The target is a protein of the HicA family toxin-antitoxin system.

Target sequence: MPMTPKEMVRLLKKNGFIYIKSNNGSHQKYHHPGRNITLSVPMHAKELKKGIERQLLKEAGLKPSQNGGKS

Starting antibody Fv, with heavy (HC) and light (LC) chains each numbered sequentially: VH: QVQLVQSGAEMKKPGSSVKVSCKASGGTFHSTSIDWVRQAPGQGLEWMGGIDPESGTTKYAEKFQGRLTITADRATNTAYMELSSLRFEDTAIYYCARGYIVGDIFALIAYWGQGTLVTVSS VL: DIVMTQSPLSLPVTPGEPASISCRSNQSVVDDDGDDRLNWYLQRPGQSPQVLIYFVFNRFPGVPDRFSGSGSGTDFTLKISRVEAEDVGVYYCMQALEQPLTFGPGTKVDIK

Predicted complex (target, then binder):
């Protein structure tokens, strides 16, 4: 199952990202001060499209949530 | 590499005004603020207010409303504070700080300037 | 306004030993997303303040990993696992939930 925007945001916050103000109403920007990385999360959909989810995780340096398996 | 350089120390009379500048340099991202925090001799830190230079949005602690004006010049990356009707208890070191805006709050996750001593005396 | 308190106000330390500073707010500093908006700053003698930790747990760039934060709601702790001489100064907590932003009174850390 693809992540929701809220689930992605929760994961980014757990990894040191902070929400920064943005003039783009359909997207929220999340920034990691330590790594100086800024991501744009689309907030309008019920679920993130697979490509967008994968790109956000890649840019954040995180593994997809489905990668966890049984272990 | 983020640097904030403030204008020099000021000696002021009660009832006058002071204007302190804060020039920011170095790389940064969108959604930053310039905040002003003061510290009276031997005392702690007191947030005064701040500005989002991109939008021009200002925020002030109620204690300073009516006496404090914060402005910014995007062309020079410089913010200013002006405090009017100075009193003896306004004697303090005034710091500017460049930080991140988190949601709608100037969160003071920030780099700080060197401070500007303002002395109010007769 | 949210009132912040700190304990102790003065903390003599021995280099190499751990140190712990408590910060308490008179109301919750948790935002609508469940994040505790509590920051820690250090002001070394004669210097400007510097941010150590943002939102309880996150070390700002350049801050050594001997500094760590914990807590939630209204109770927070800054720990220094092994104090070094350069850690001398005044430590402030601050809430970033609502305006005005408010600091604790500071904890002066000094070498015995």

All structures and binding effects here are computed predictions, not measurements.

Problem: Say whether HC D52S, in CDR-H2, raises predicted binding over the starting design.

Solution: It doesn't; it lowers it. D52 has no consistent contact with the target, and the serine variant cannot be placed reliably, so the contacts leave the decline unexplained. The starting sequence remains the working design.

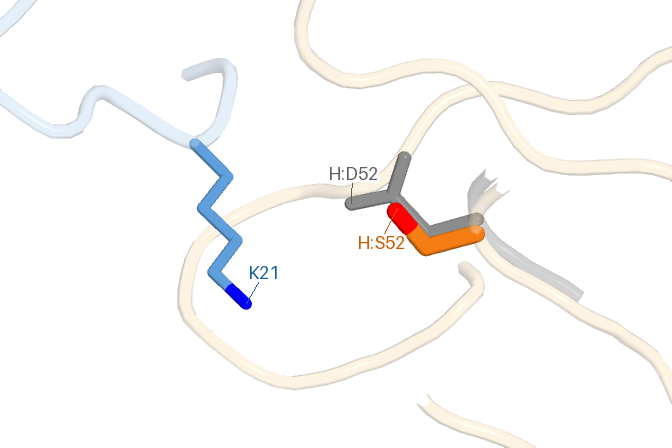
HC D52S overlaid on the earlier pose near target K21, with the old side chain gray, the new one orange and the target blue. Throughout, dashed lines are the polar contacts of just the one model drawn; the text goes by what most predictions agree on, which may be fewer bonds.

Problem: Is predicted binding impaired by LC Y54F in the framework together with LC P61K in CDR-L2?

Solution: Yes, impaired. Y54 hydrogen-bonds to the backbone of target G16 and rests against I18 and P33, while P61 lies against target P33 and G34. Phenylalanine lacks the bonding hydroxyl, and lysine replaces a compact ring with a flexible, charged chain. Either could matter, and the variant's pose is uncertain. Neither mutation is kept.

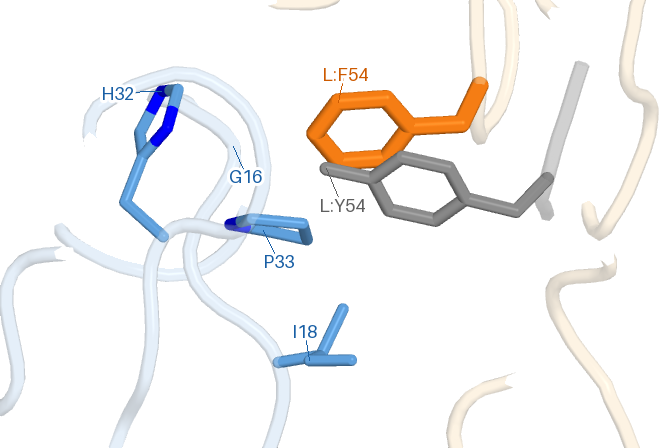
LC Y54F with target G16, I18, H32 and P33.

Problem: Tell me whether HC F29L in CDR-H1, combined with LC Y54F, leaves modelled binding better or worse than the working design's.

Solution: Worse, so both are dropped. F29 has no lasting target contact, and again no dependable pose emerges. Since this trial and the previous one both remove the Y54 hydroxyl, its bond to target G16 is a plausible cause, though neither trial isolates it.

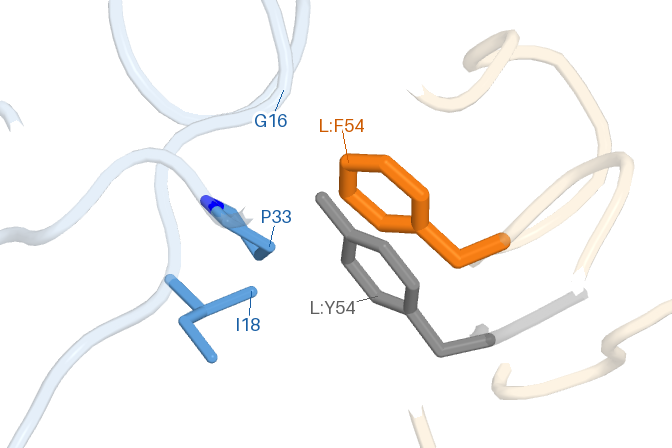
LC Y54F with target G16, I18 and P33.

Problem: Would you expect HC I101V, in CDR-H3, to destabilise the complex?

Solution: No, the complex is predicted to be stabilised. Both side chains only graze target Y19, I20 and K21, but HC I109 now meets target I18. Trimming one carbon may let the loop settle closer to that hydrophobic residue. I101V joins the working design.

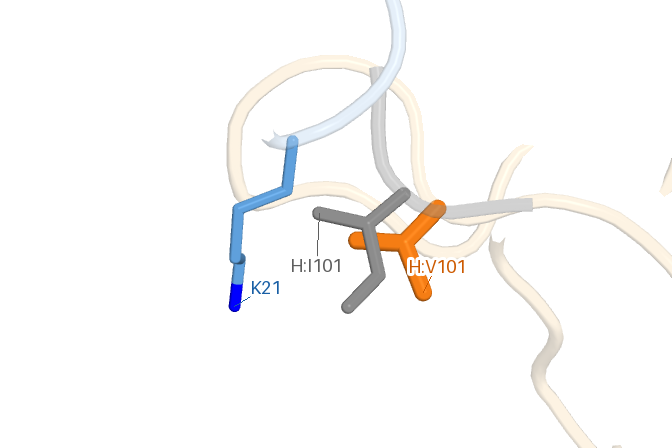
HC I101V with target K21.

Problem: Could LC N58H, in CDR-L2, weaken the interaction with the target?

Solution: Unlikely; it is predicted to strengthen it. In the working design, N58 sits against target G16 and hydrogen-bonds to its backbone. Histidine stays against G16 but bonds to the backbone of K13, in the adjoining helix. Its flat, polar ring may suit a spot where glycine leaves the main chain accessible. N58H is carried forward.

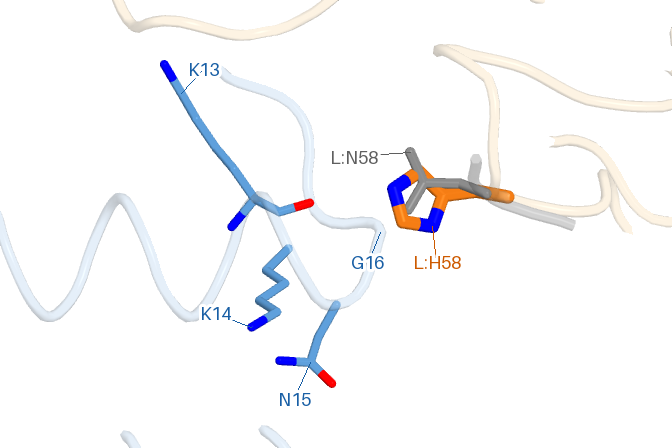
LC N58H with target K13, K14, N15 and G16.

Problem: Rate HC D52T as a modification to binding.

Solution: Harmful, by prediction. In the present working design, D52 forms a salt bridge with target K21. Uncharged threonine cannot replace it and holds no regular target contact, which probably explains the decline. D52 stays.

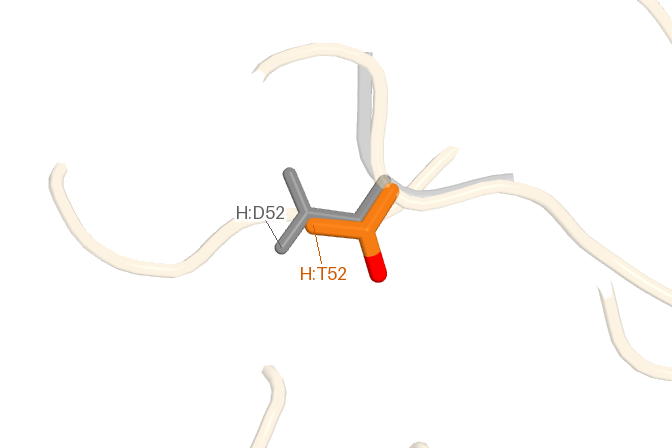
HC D52T, with the old binder overlaid on the new pose and no target residue close enough to draw.

Problem: Say whether HC D52Y raises predicted binding.

Solution: It doesn't; it lowers it sharply. The bridge to target K21 disappears and tyrosine finds no stable partner, although HC L108 gains contact with target P33. The ring's bulk may add a penalty to the loss of charge. The mutation is discarded.

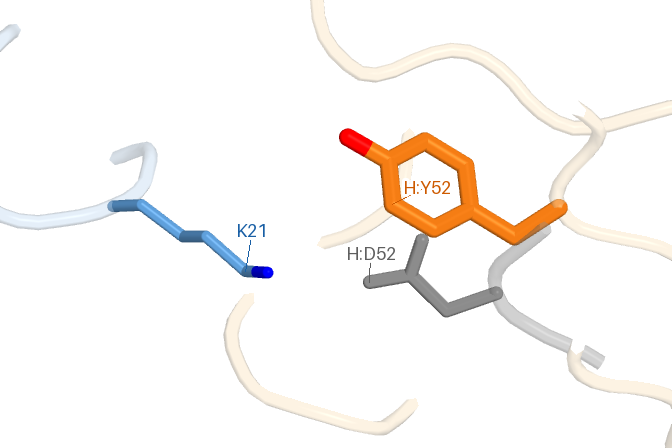
HC D52Y with target K21.

Problem: Is modelled binding impaired by HC S31N, in CDR-H1?

Solution: No, it's preserved. Serine and asparagine both lean on target I20, so this spot seems to accept either small polar residue. With no gain, the working design keeps S31.

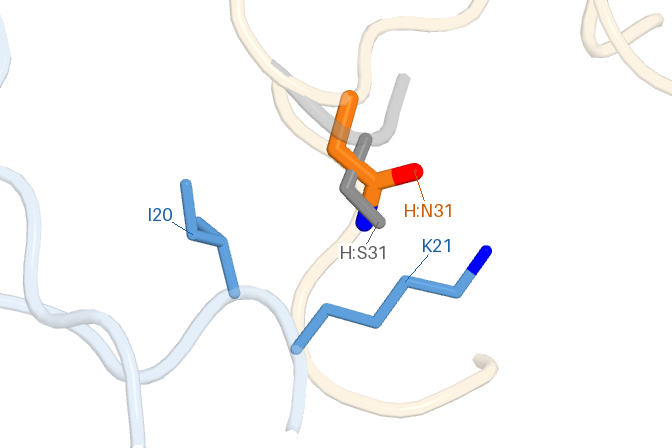
HC S31N with target I20 and K21.

Problem: Tell me whether LC D35E in CDR-L1, with LC F60Y in CDR-L2, makes predicted binding better or worse.

Solution: Neither; it looks about equal. D35 forms a salt bridge with target K13 and F60 presses against target P33, whereas their replacements only brush those residues. This suggests that neither contact is essential. The pair is not adopted.

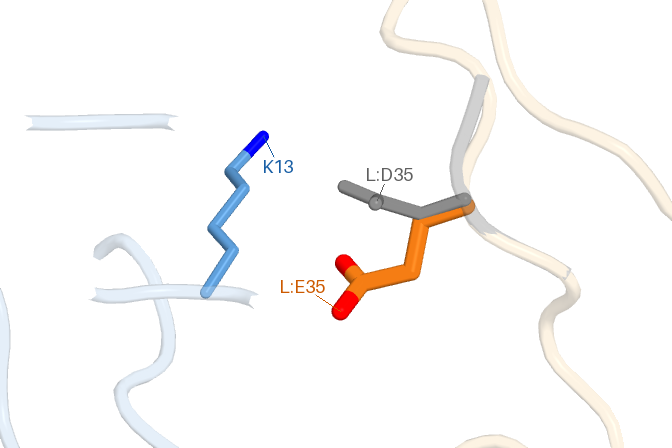
LC D35E with target K13.

Problem: Would you expect LC F55R, in CDR-L2, to destabilise the complex?

Solution: Yes, it is predicted to be greatly destabilised. F55 lies against target I18. Arginine keeps that contact and adds a hydrogen bond to the backbone of target F17, but placing a positive charge beside a hydrophobic residue on a lysine-rich surface probably costs more than the bond returns. F55 stays.

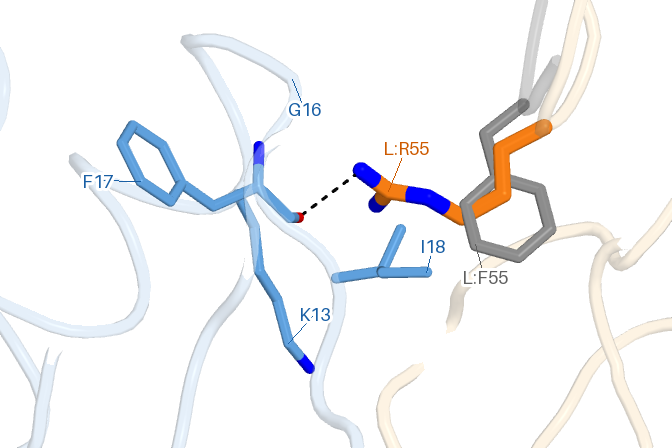
LC F55R with target K13, G16, F17 and I18.

Problem: Could HC D52N, together with LC D33N in CDR-L1, weaken the interaction?

Solution: Yes, it likely weakens it in the model. Two salt bridges vanish, from D52 to target K21 and from D33 to target K13. N52 has no persistent contact, while N33 makes a backbone hydrogen bond with K13 and touches target Y19. HC V102 also reaches Y19, and HC Y100 and L108 gain contacts with target P33. These apparently cannot make up for the lost charges, whose separate costs this trial cannot reveal. Both aspartates stay.

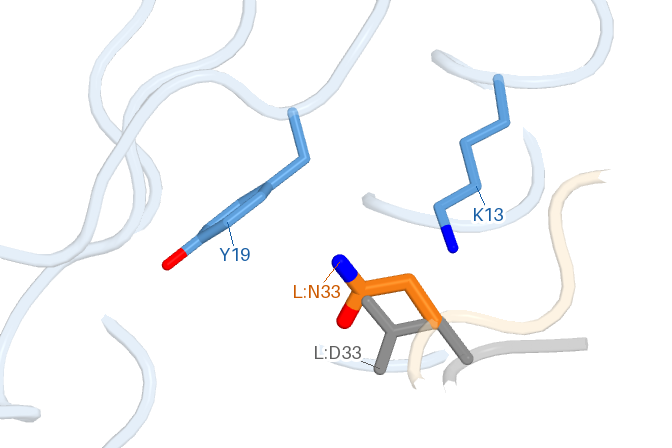
LC D33N with target K13 and Y19, the old binder overlaid on the new pose.

Problem: Rate LC Y54R as a modification to binding.

Solution: Very harmful, by prediction, and it is rejected. Y54 covers target G16, I18 and P33 and bonds to the G16 backbone. The arginine variant has no trustworthy pose, but a flexible cation is presumably a poor substitute for a ring on this largely nonpolar patch.

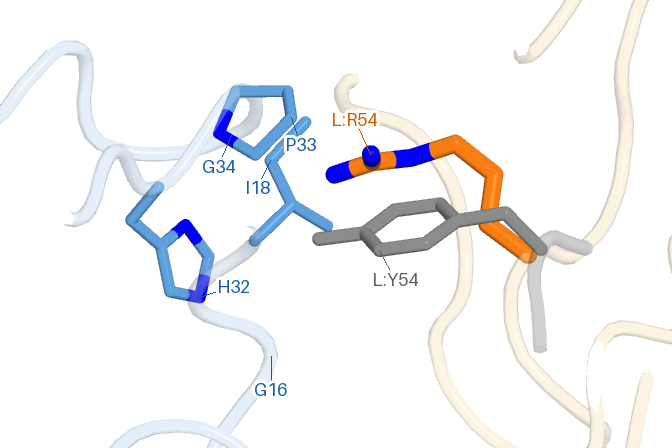
LC Y54R overlaid on the earlier pose, with target G16, I18, H32, P33 and G34.

Problem: Say whether HC S55Y, in CDR-H2, raises predicted binding.

Solution: It doesn't; it lowers it. Serine only skims target K21, while tyrosine gains a hydrogen bond to target N23. The contacts do not account for the drop, though a large ring might crowd the region around K21. S55 stays.

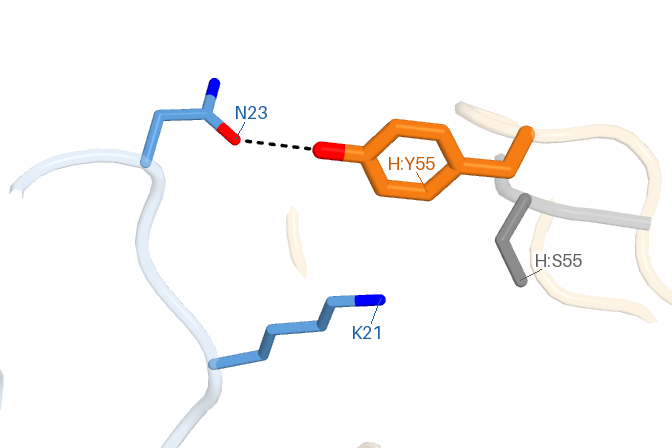
HC S55Y with target K21 and N23.

Problem: Is predicted binding impaired by LC D33N alone?

Solution: Yes, impaired. The salt bridge with target K13 fades to a glancing contact. Asparagine is nearly the same shape as aspartate, so the charge is probably what counts here. The working design keeps D33.

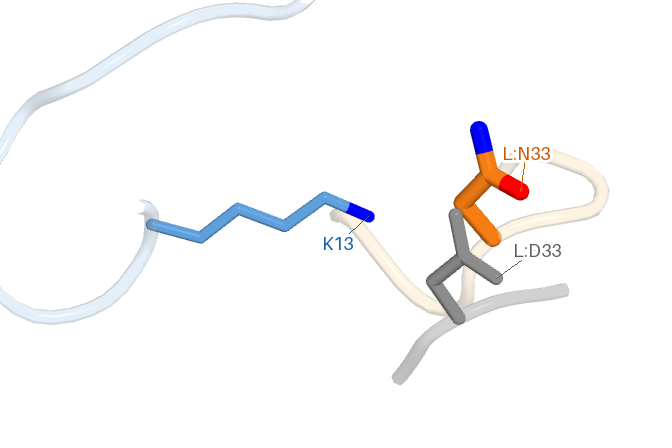
LC D33N with target K13.

Problem: Tell me whether LC H58V leaves modelled binding better or worse.

Solution: Much worse, so H58 stays. Histidine bonds to the backbone of target K13 and sits against G16; the valine variant cannot be positioned with confidence. Unlike asparagine and histidine, valine has no side-chain hydrogen-bonding group, which may be what this position needs.

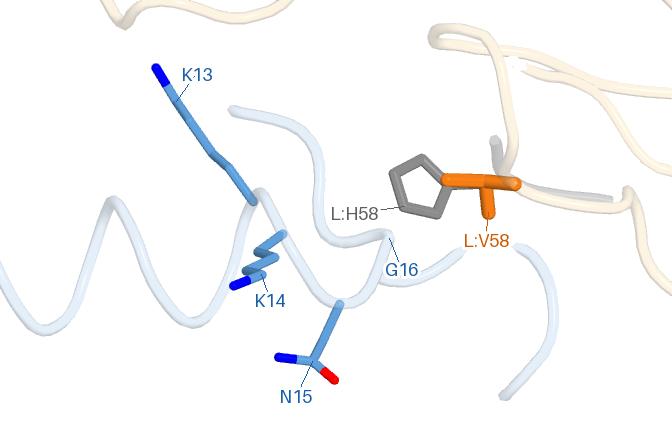
LC H58V overlaid on the earlier pose, with target K13, K14, N15 and G16.

Problem: Would you expect HC S31Y with HC S55R to destabilise the complex?

Solution: Yes, it is predicted to be destabilised. Y31 still meets target I20, but R55 loses serine's faint contact with target K21, a like charge. HC Y100 loses its hydrogen bond to target H31, while HC T28 and L108 gain contacts with target N36 and P33, respectively. Bulk or charge could be responsible, and neither mutation can be singled out. Both are dropped.

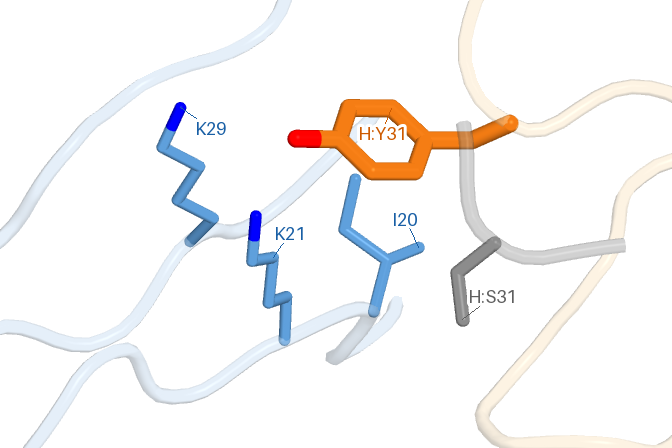
HC S31Y with target I20, K21 and K29.

Problem: Could LC D35I with LC F60A weaken the interaction?

Solution: Unlikely; it is predicted to strengthen it. I35 trades the salt bridge with target K13 for packing, plausibly along the lysine's hydrocarbon stem. A60 gives up phenylalanine's contact with target P33 and just grazes G34. The pose shifts: LC H58 moves its hydrogen bond from the backbone of K13 to that of G16, and LC Y54 and F55 come away from target I18. The new seating may explain the gain, but neither mutation can be credited alone. Both are kept.

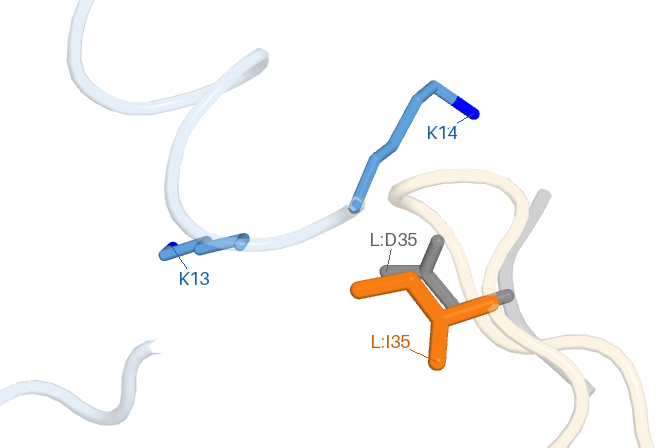
LC D35I with target K13 and K14, the old binder overlaid on the new pose.

The best design overall carries HC I101V and LC D35I, N58H and F60A. It has a confidently modelled interface and is predicted to bind far better than the starting design.

Final sequence: VH: QVQLVQSGAEMKKPGSSVKVSCKASGGTFHSTSIDWVRQAPGQGLEWMGGIDPESGTTKYAEKFQGRLTITADRATNTAYMELSSLRFEDTAIYYCARGYVVGDIFALIAYWGQGTLVTVSS VL: DIVMTQSPLSLPVTPGEPASISCRSNQSVVDDDGIDRLNWYLQRPGQSPQVLIYFVFHRAPGVPDRFSGSGSGTDFTLKISRVEAEDVGVYYCMQALEQPLTFGPGTKVDIK

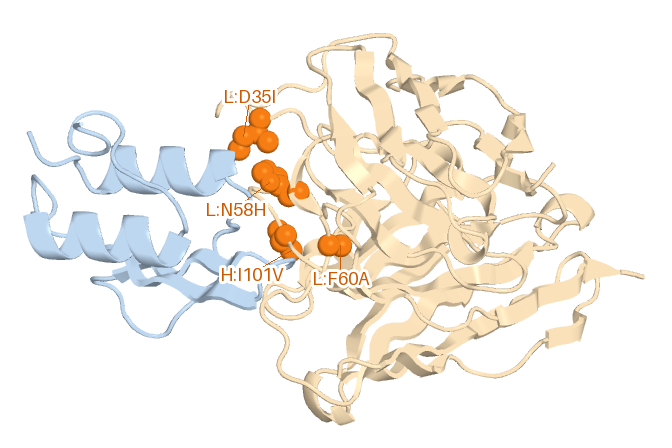
The final complex, with the target pale blue, the binder pale orange and the side chains that differ from the start as orange spheres.

The predictions favor a binder that covers the target's loop residues G16, I18, I20 and P33 and supplies acidic partners for K13 and K21. In the final model, HC Y100 spreads its ring over target I18, I20, H31 and P33, helped by HC H30 and V102, with valine favored over isoleucine at HC 101. LC P61 lies against target P33 and G34. The G16 backbone takes hydrogen bonds from LC Y54 and H58, so polar rings suit both positions.

Target K13 is best served by aspartate at LC 33, while LC 35 can be hydrophobic, at least alongside alanine at LC 60. Target K21 pairs with HC E54 in the final model, though every replacement tried for HC D52 lowers predicted binding, so both acids are worth keeping.

The predictions argue against arginine at LC 54 or 55, valine at LC 58, tyrosine at HC 52 or 55, and removing the charge at LC 33. They also caution that an extra hydrogen bond need not help when the side chain that makes it is ill suited to its surroundings.